# Side-chain swaps in a minibinder against PCu(A)C

The target was the copper chaperone PCu(A)C from Plesiomonas, or possibly one domain of it.

Target sequence: MRAGLISLLLLAAGFAQAELQVAEPYVRATVPGAQMSAAFATLFNPEDDERHLVAVSSPVAKQVELHDMVVSPDGVMNMQKVEQITIPAKGTLMLKPGSLHIMLLQLTQPLPAGTEVPLTLTFDNGQQVQIQATAREVKPAGHHHPKS

Starting binder: MTREELRRIFERFKERFFNFIFARGLLDAQVRLKYNPEDDEFYFELYYGGELREEFEFDDEDEEQ

Computed backbone of the complex, before any changes:
């Protein structure tokens, strides 16, 4: 009698444990002397409710922040800290250069290309997702033309 | 100019600005969109340390280089 009820409860518990998924995580490889870098990934929320990324940590940085590239009404663009990043219910969010991203500040070590960087993502419901993000070299900045 | 028009202009170049800023370690930089009435053209100004440092435009065709 009790064994059958326990087995049924175990099956139900499996469906309550869906976690946010992370695809293609990487960090920007550092240039010599850099004290900062950034991390990127695609986040998928399998849940029926919004999920908020509220913190990230890594042993490679003393300070980790969530940032966005924002444009003011006056036409000024800069990077700004945000308190959270929202992933839609049953949806995806890309963290990418020029958009929402994870900022790694006060690096404790160089991050040459190929380095595996551990990241722990903490969400608003207390869940944590641990990932390894590979450092990649990025292409040089695009050409800019002097005004004339 | 509307906020959406500003957003569209910057969206075309956001990744290039991000990489430009990181390549130079200029996290506190600001990029400002300006209009030159003599040429009827928009251009960008880079500020850091509270000062204008560069004026430029990005060529749309070069971002894949």
């Amino acid at each position: 009698m009790r064994a059958g009820l326990i087995s049924l409860l175990l099956l139900a518990a499996g469906f309550a444990q869906a976690e946010l998924q992370v695809a293609e995580p990487y960090v920007r490889a550092t240039v010599p002397g850099a004290q900062m870098s950034a991390a990127f990934a695609t986040l998928f929320n399998p849940e029926d409710d919004e999920r908020h990324l509220v913190a990230v940590s890594s042993p490679v940085a003393k300070q980790v922040e969530l940032h966005d590239m924002v444009v003011s009404p006056d036409g000024v663009m800069n990077m700004q800290k945000v308190e959270q990043i929202t992933i839609p219910a049953k949806g995806t969010l890309m963290l990418k250069p020029g958009s929402l991203h994870i900022m790694l500040l006060q690096l404790t070590q160089p991050l040459p290309a190929g380095t595996e960087v551990p990241l722990t993502l903490t969400f608003d419901n207390g869940q944590q997702v641990q990932i390894q993000a590979t450092a990649r070299e990025v292409k040089p900045a695009g050409h800019h033309h002097p005004k004339s | 100019m509307t906020r959406e028009e500003l957003r569209r202009i910057f969206e075309r170049f956001k990744e290039r600005f991000f990489n430009f800023i990181f390549a130079r370690g200029l996290l506190d930089a600001q990029v400002r969109l300006k209009y030159n009435p003599e040429d009827d053209e928009f251009y960008f100004e880079l500020y850091y340390g509270g000062e204008l440092r560069e004026e430029f435009e990005f060529d749309d065709e070069d971002e894949e280089q």

Every structure and outcome here was a computer prediction, and none came from an experiment.

## The binder's helix and neighboring strands

We began with N19D in the binder's helix, which was predicted to be tolerated. N19 had donated or accepted a hydrogen bond at the target's R28, whereas D19 formed a salt bridge there and leaned against A141. The binder's V31 and F56 lost contacts, perhaps offsetting the charge pairing. The starting design remained the running best.

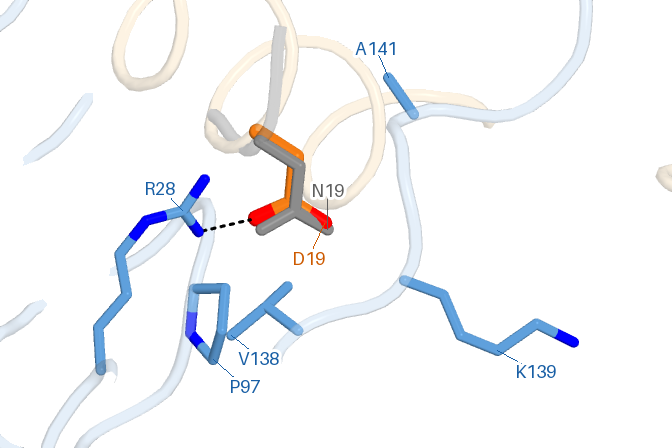
N19D near target R28 and A141, with the old side chain in gray, the new one in orange and the target's residues in blue. The close-ups each come from a single predicted structure, whose polar contacts are dashed; the text goes by what most predictions agree on, which may be fewer bonds.

The next mutant combined I21T, A29G, F56V and D62Y, and its predicted affinity was far lower. It could not be placed reliably on the target. The binder's I21 and A29 had only grazed the region around target M79, while F56 had rested on H144. Trimming these nonpolar side chains may have weakened the binder's own fold, though no swap could be singled out.

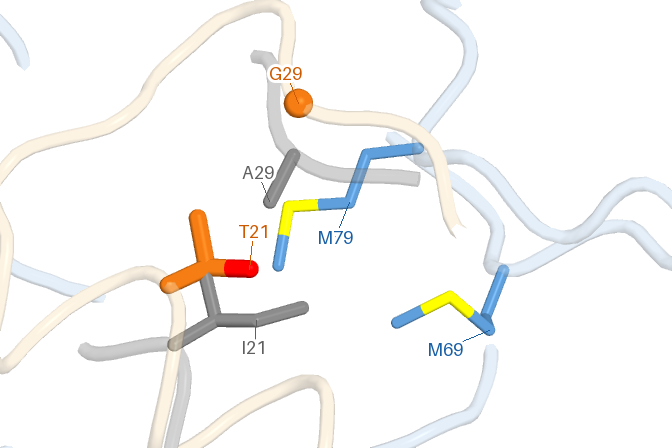
I21T and A29G beside target M69 and M79.

Together, F22D, A29L, Q30F and D59E were predicted to be severely damaging. Again no dependable binding arrangement emerged. The binder's F22 had nestled among target R28, M36, S37, A38 and M103. Putting a carboxylate on that largely nonpolar patch was a plausible cause, but three other swaps came with it.

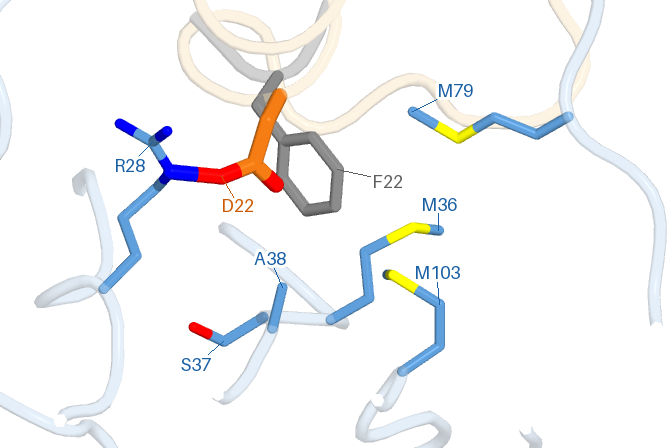
F22D among target R28, M36, S37, A38 and M103.

For F17L with F58Q, the predicted effect was positive, and this mutant became the running best. In the helix, L17 kept the contact that phenylalanine had made with target M77. In the third strand, Q58 let go of target H144, as did the binder's F56. Those contacts did not explain the gain, and neither swap was tested alone.

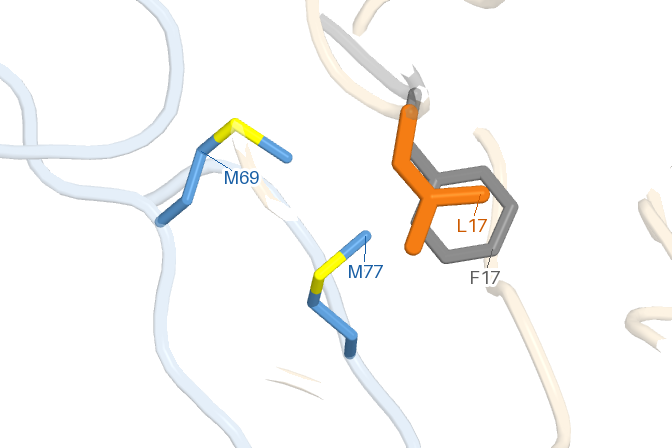
F17L next to target M69 and M77.

With F10D, R32V, D60S and E61H, predicted affinity fell sharply. The modelled complex became too uncertain to interpret. The binder's F10 had covered target V71 and M77, R32 had lain against V76, and the two loop residues had made no lasting contact. A charge in place of the F10 ring seemed the likeliest culprit, since those greasy partners could not compensate it.

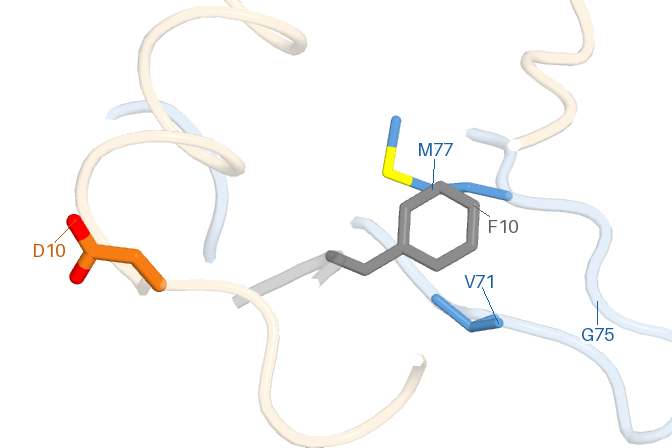
F10D, laid onto the earlier design's pose, with target V71, G75 and M77.

K14R alone left predicted affinity about unchanged. The binder's lysine had rested against target G98. Arginine kept that contact, reached M77, and hydrogen-bonded to the backbone of M69 and G98. A richer set of contacts thus brought no clear benefit, and K14 stayed.

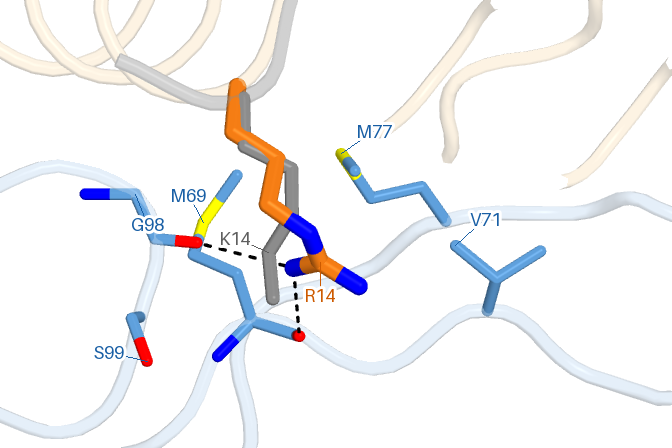
K14R with target M69, M77 and G98.

The combination of E15K, R32K, E55A and E61W was predicted to be damaging. On the binder's helix, K15 only skimmed target P97, where glutamate had sat firmly. K32 retained target V76, A55 remained marginal, and W61 found H143. The looser fit at P97 or the shift in charge might have outweighed the new aromatic contact.

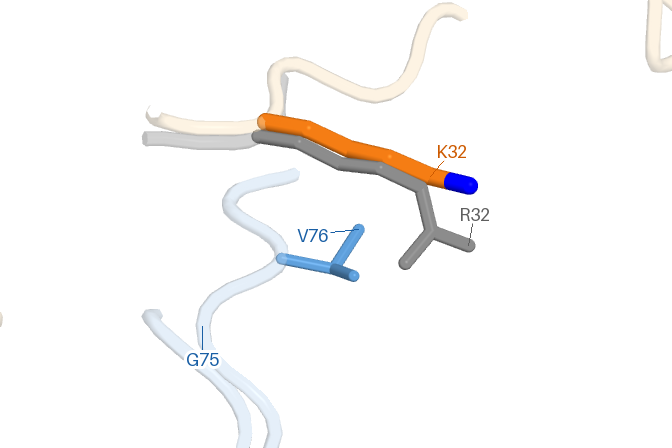
R32K beside target G75 and V76.

Near the start of the binder's helix, L6Q was predicted to be tolerated. Leucine had lain across target V71 and G75, while glutamine merely brushed G75. This peripheral hydrophobic contact appeared dispensable, but the running best did not change.

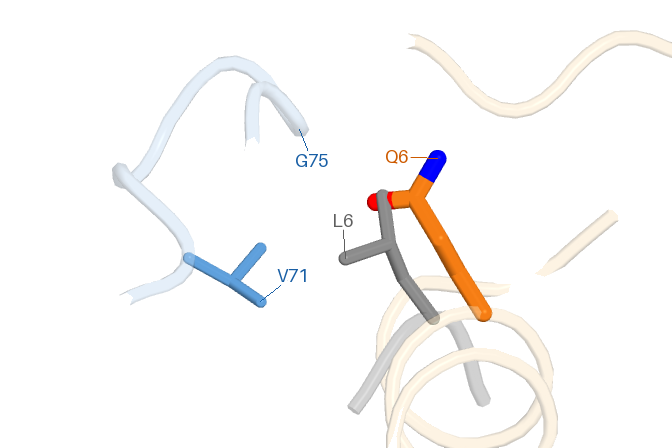
L6Q near target V71 and G75.

## The helix and the strand along the target's tail

A mutant carrying R3P, L6Q, N19D and Q58L was predicted to be advantageous and became the running best. P3 gave up a faint touch on target P73, Q6 again withdrew from V71, and D19 formed its salt bridge with R28. L58 settled against target H144, as did the binder's F20. The binder's E55 and E57 also gained backbone hydrogen bonds to K147 and H145 in the target's C-terminal tail.

L6Q and N19D had each been neutral alone, so a nonpolar residue at 58 securing the tail was an attractive explanation. Still, the gain belonged to all four swaps together.

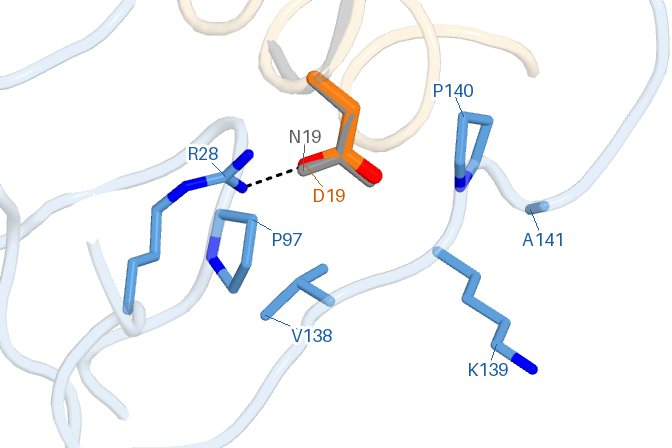
N19D with target R28, P97 and A141.

The predicted effect of F56N was negative. The binder's phenylalanine had only grazed target H145 and K147, and asparagine held neither. Yet the losses spread: the binder's F20 left H144, Y43 left K147, and E55 lost its backbone bond to K147. The ring probably supported the binder surface on which the tail lay.

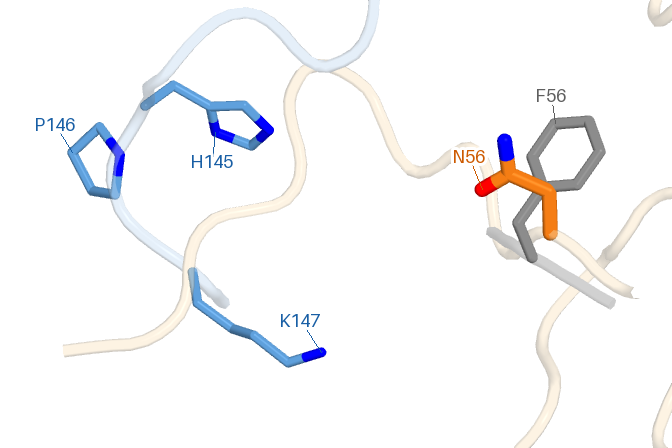
F56N beside target H145, P146 and K147.

Predicted affinity was much lower for F10L, R16I, Q30E and Y43V together. The binder's L10 scarcely reached target V71 and M77. I16 lost arginine's hydrogen bond to the H143 backbone and most of its contact with A141. E30 still met V76, but V43 no longer held K147, and L58 slipped off H144. New helix contacts with target M69 and M77 evidently did not make up for loosening both sites.

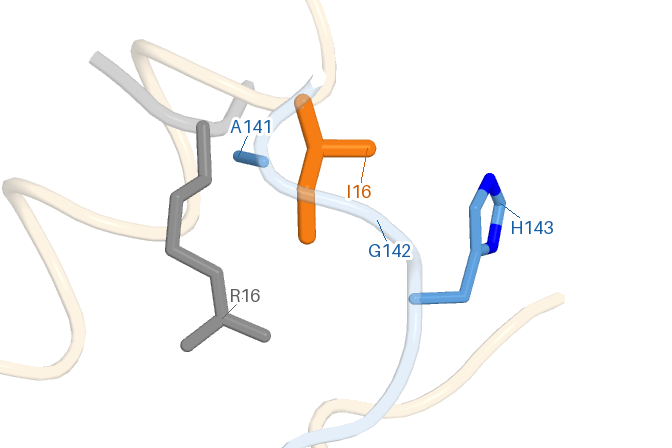
R16I alongside target A141, G142 and H143.

K14Q, D19Y, R32Y and E57S, taken together, lowered predicted affinity. The binder's Q14 hydrogen-bonded to the backbone of target G98, Y32 kept V76, and S57 preserved the backbone bond to H145. Y19 traded the R28 salt bridge for packing against R28, P97 and V138, while F10 lost G75. The missing polar partner for R28 may have mattered, although it was not isolated.

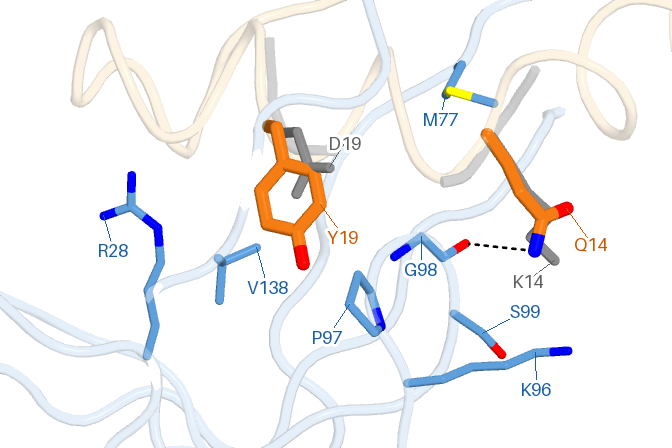
D19Y and K14Q with target R28, P97, G98 and V138.

## The middle of the helix and the loop after it

On its own, F18L was predicted to be damaging. The binder's ring had filled a site lined by target F40, M69, M79, P97, G98 and H101. Leucine no longer reached G98 or H101, and extra contacts from the binder's F22 and L27 did not rescue the mutant. This site seemed to need the breadth of an aromatic side chain.

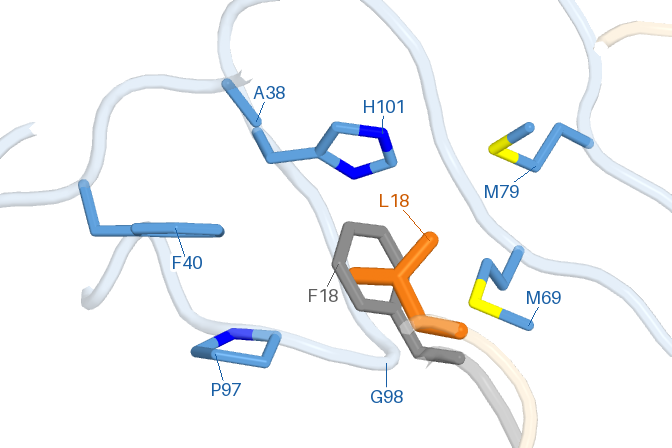
F18L among target F40, M69, M79, P97, G98 and H101.

L27T, in the binder's loop, gave higher predicted affinity and was carried forward as the running best. Leucine had contacted target M36, M79 and M103. Threonine instead touched L105 and made a hydrogen bond from its backbone to H67, while the binder's A29 gained a backbone bond with M79. The smaller residue may have let the loop and first strand settle closer, outweighing contacts lost by F10 and F18.

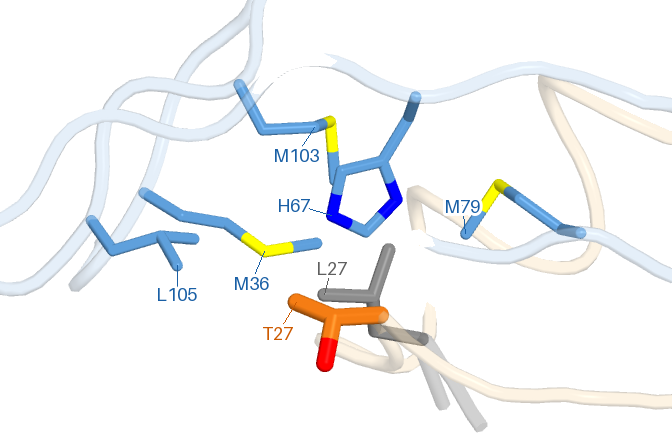
L27T with target M36, H67, M79, M103 and L105.

For I21N, the predicted effect was negative. Both side chains touched target M79, and the binder's Q30 even gained a hydrogen bond to N78. The contacts alone therefore did not account for the drop. A polar amide was probably a poor neighbor for methionine, which would also fit the earlier mutant containing I21T.

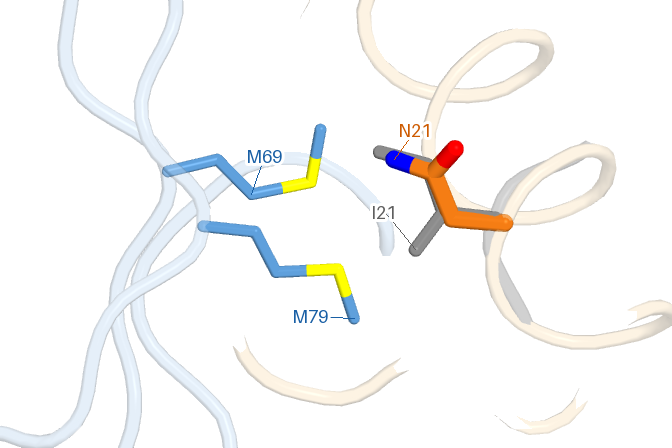
I21N next to target M69 and M79.

## Along the helix's binding face

F10E, F20Y, L26N and R32N were jointly predicted to be highly damaging. No trustworthy placement of the binder remained. Its F10 had covered target V71 and M77, F20 had met H144, L26 had skimmed M36, M79 and M103, and R32 had rested on V76. Making several nonpolar positions more polar was a likely cause, with an acid at 10 again under suspicion.

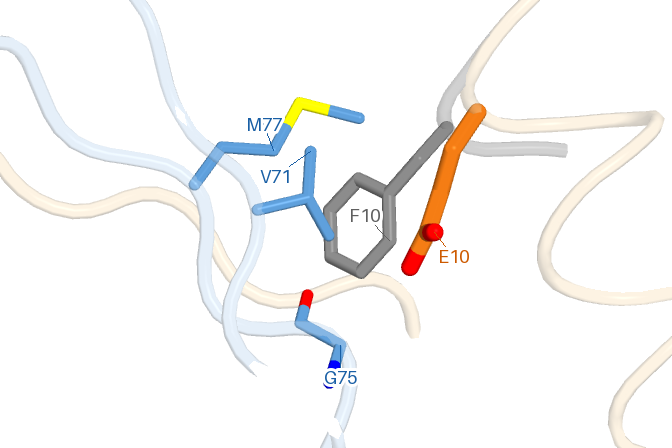
F10E with target V71, G75 and M77.

Pairing K14R with F22M was predicted to be tolerated, leaving the running best in place. R14 repeated its backbone hydrogen bonds to target M69 and G98. M22 kept phenylalanine's partners except A38, while the binder's T27 lost its bond to H67 and picked up M36. Since K14R alone had been neutral, methionine looked like an adequate nonpolar substitute at 22.

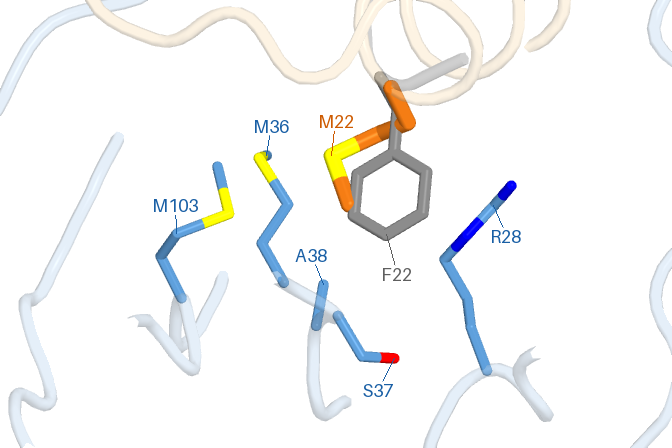
F22M among target R28, M36, S37, A38 and M103.

With R16V, predicted affinity was lower. Valine kept arginine's contact with target A141 and added G142, but the binder's E15 left P97 and T27 lost its bond to H67. Valine's β-branching suits helices poorly and may have shifted this one, an explanation that would also cover the earlier R16I.

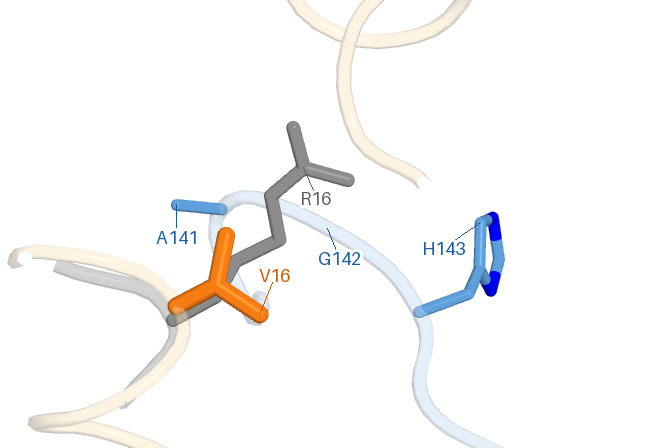
R16V alongside target A141, G142 and H143.

## The interface as a whole

The best design overall was the L27T mutant, which also carried R3P, L6Q, F17L, N19D and F58L relative to the start. Its predicted affinity was far higher than the starting binder's, and its interface was modelled with confidence.

Its sequence: MTPEEQRRIFERFKERLFDFIFARGLTDAQVRLKYNPEDDEFYFELYYGGELREEFELDDEDEEQ

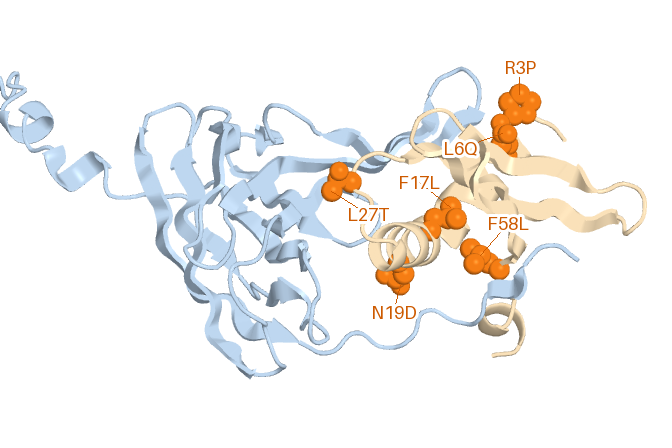
The whole final complex, with the target in pale blue, the binder in pale orange and side chains that differ from the start as orange spheres.

The predictions favored a nonpolar helix face against the target's methionine-rich surface. They supported an aromatic ring at binder position 18, near target F40 and H101, and hydrophobic residues at 17 and 21 against M77 and M79. Position 22 accepted phenylalanine or methionine over M36 and M103. F10 also looked worth keeping, although it was only ever replaced alongside other swaps.

Around that core, they favored arginine at binder position 16, asparagine or aspartate at 19 facing target R28, and threonine over leucine at 27. Positions 6 and 14 were more forgiving. Backbone pairing held both flanks: binder A29 and V31 with target M79 and M77, and binder E55, E57 and D59 with the target's tail. The binder's F20, Y43, F56 and L58 appeared to support that tail.

The predictions argued against smaller side chains at binder positions 18 and 56, polar ones at 21, β-branched ones at 16 and, less directly, acids at 10 or 22.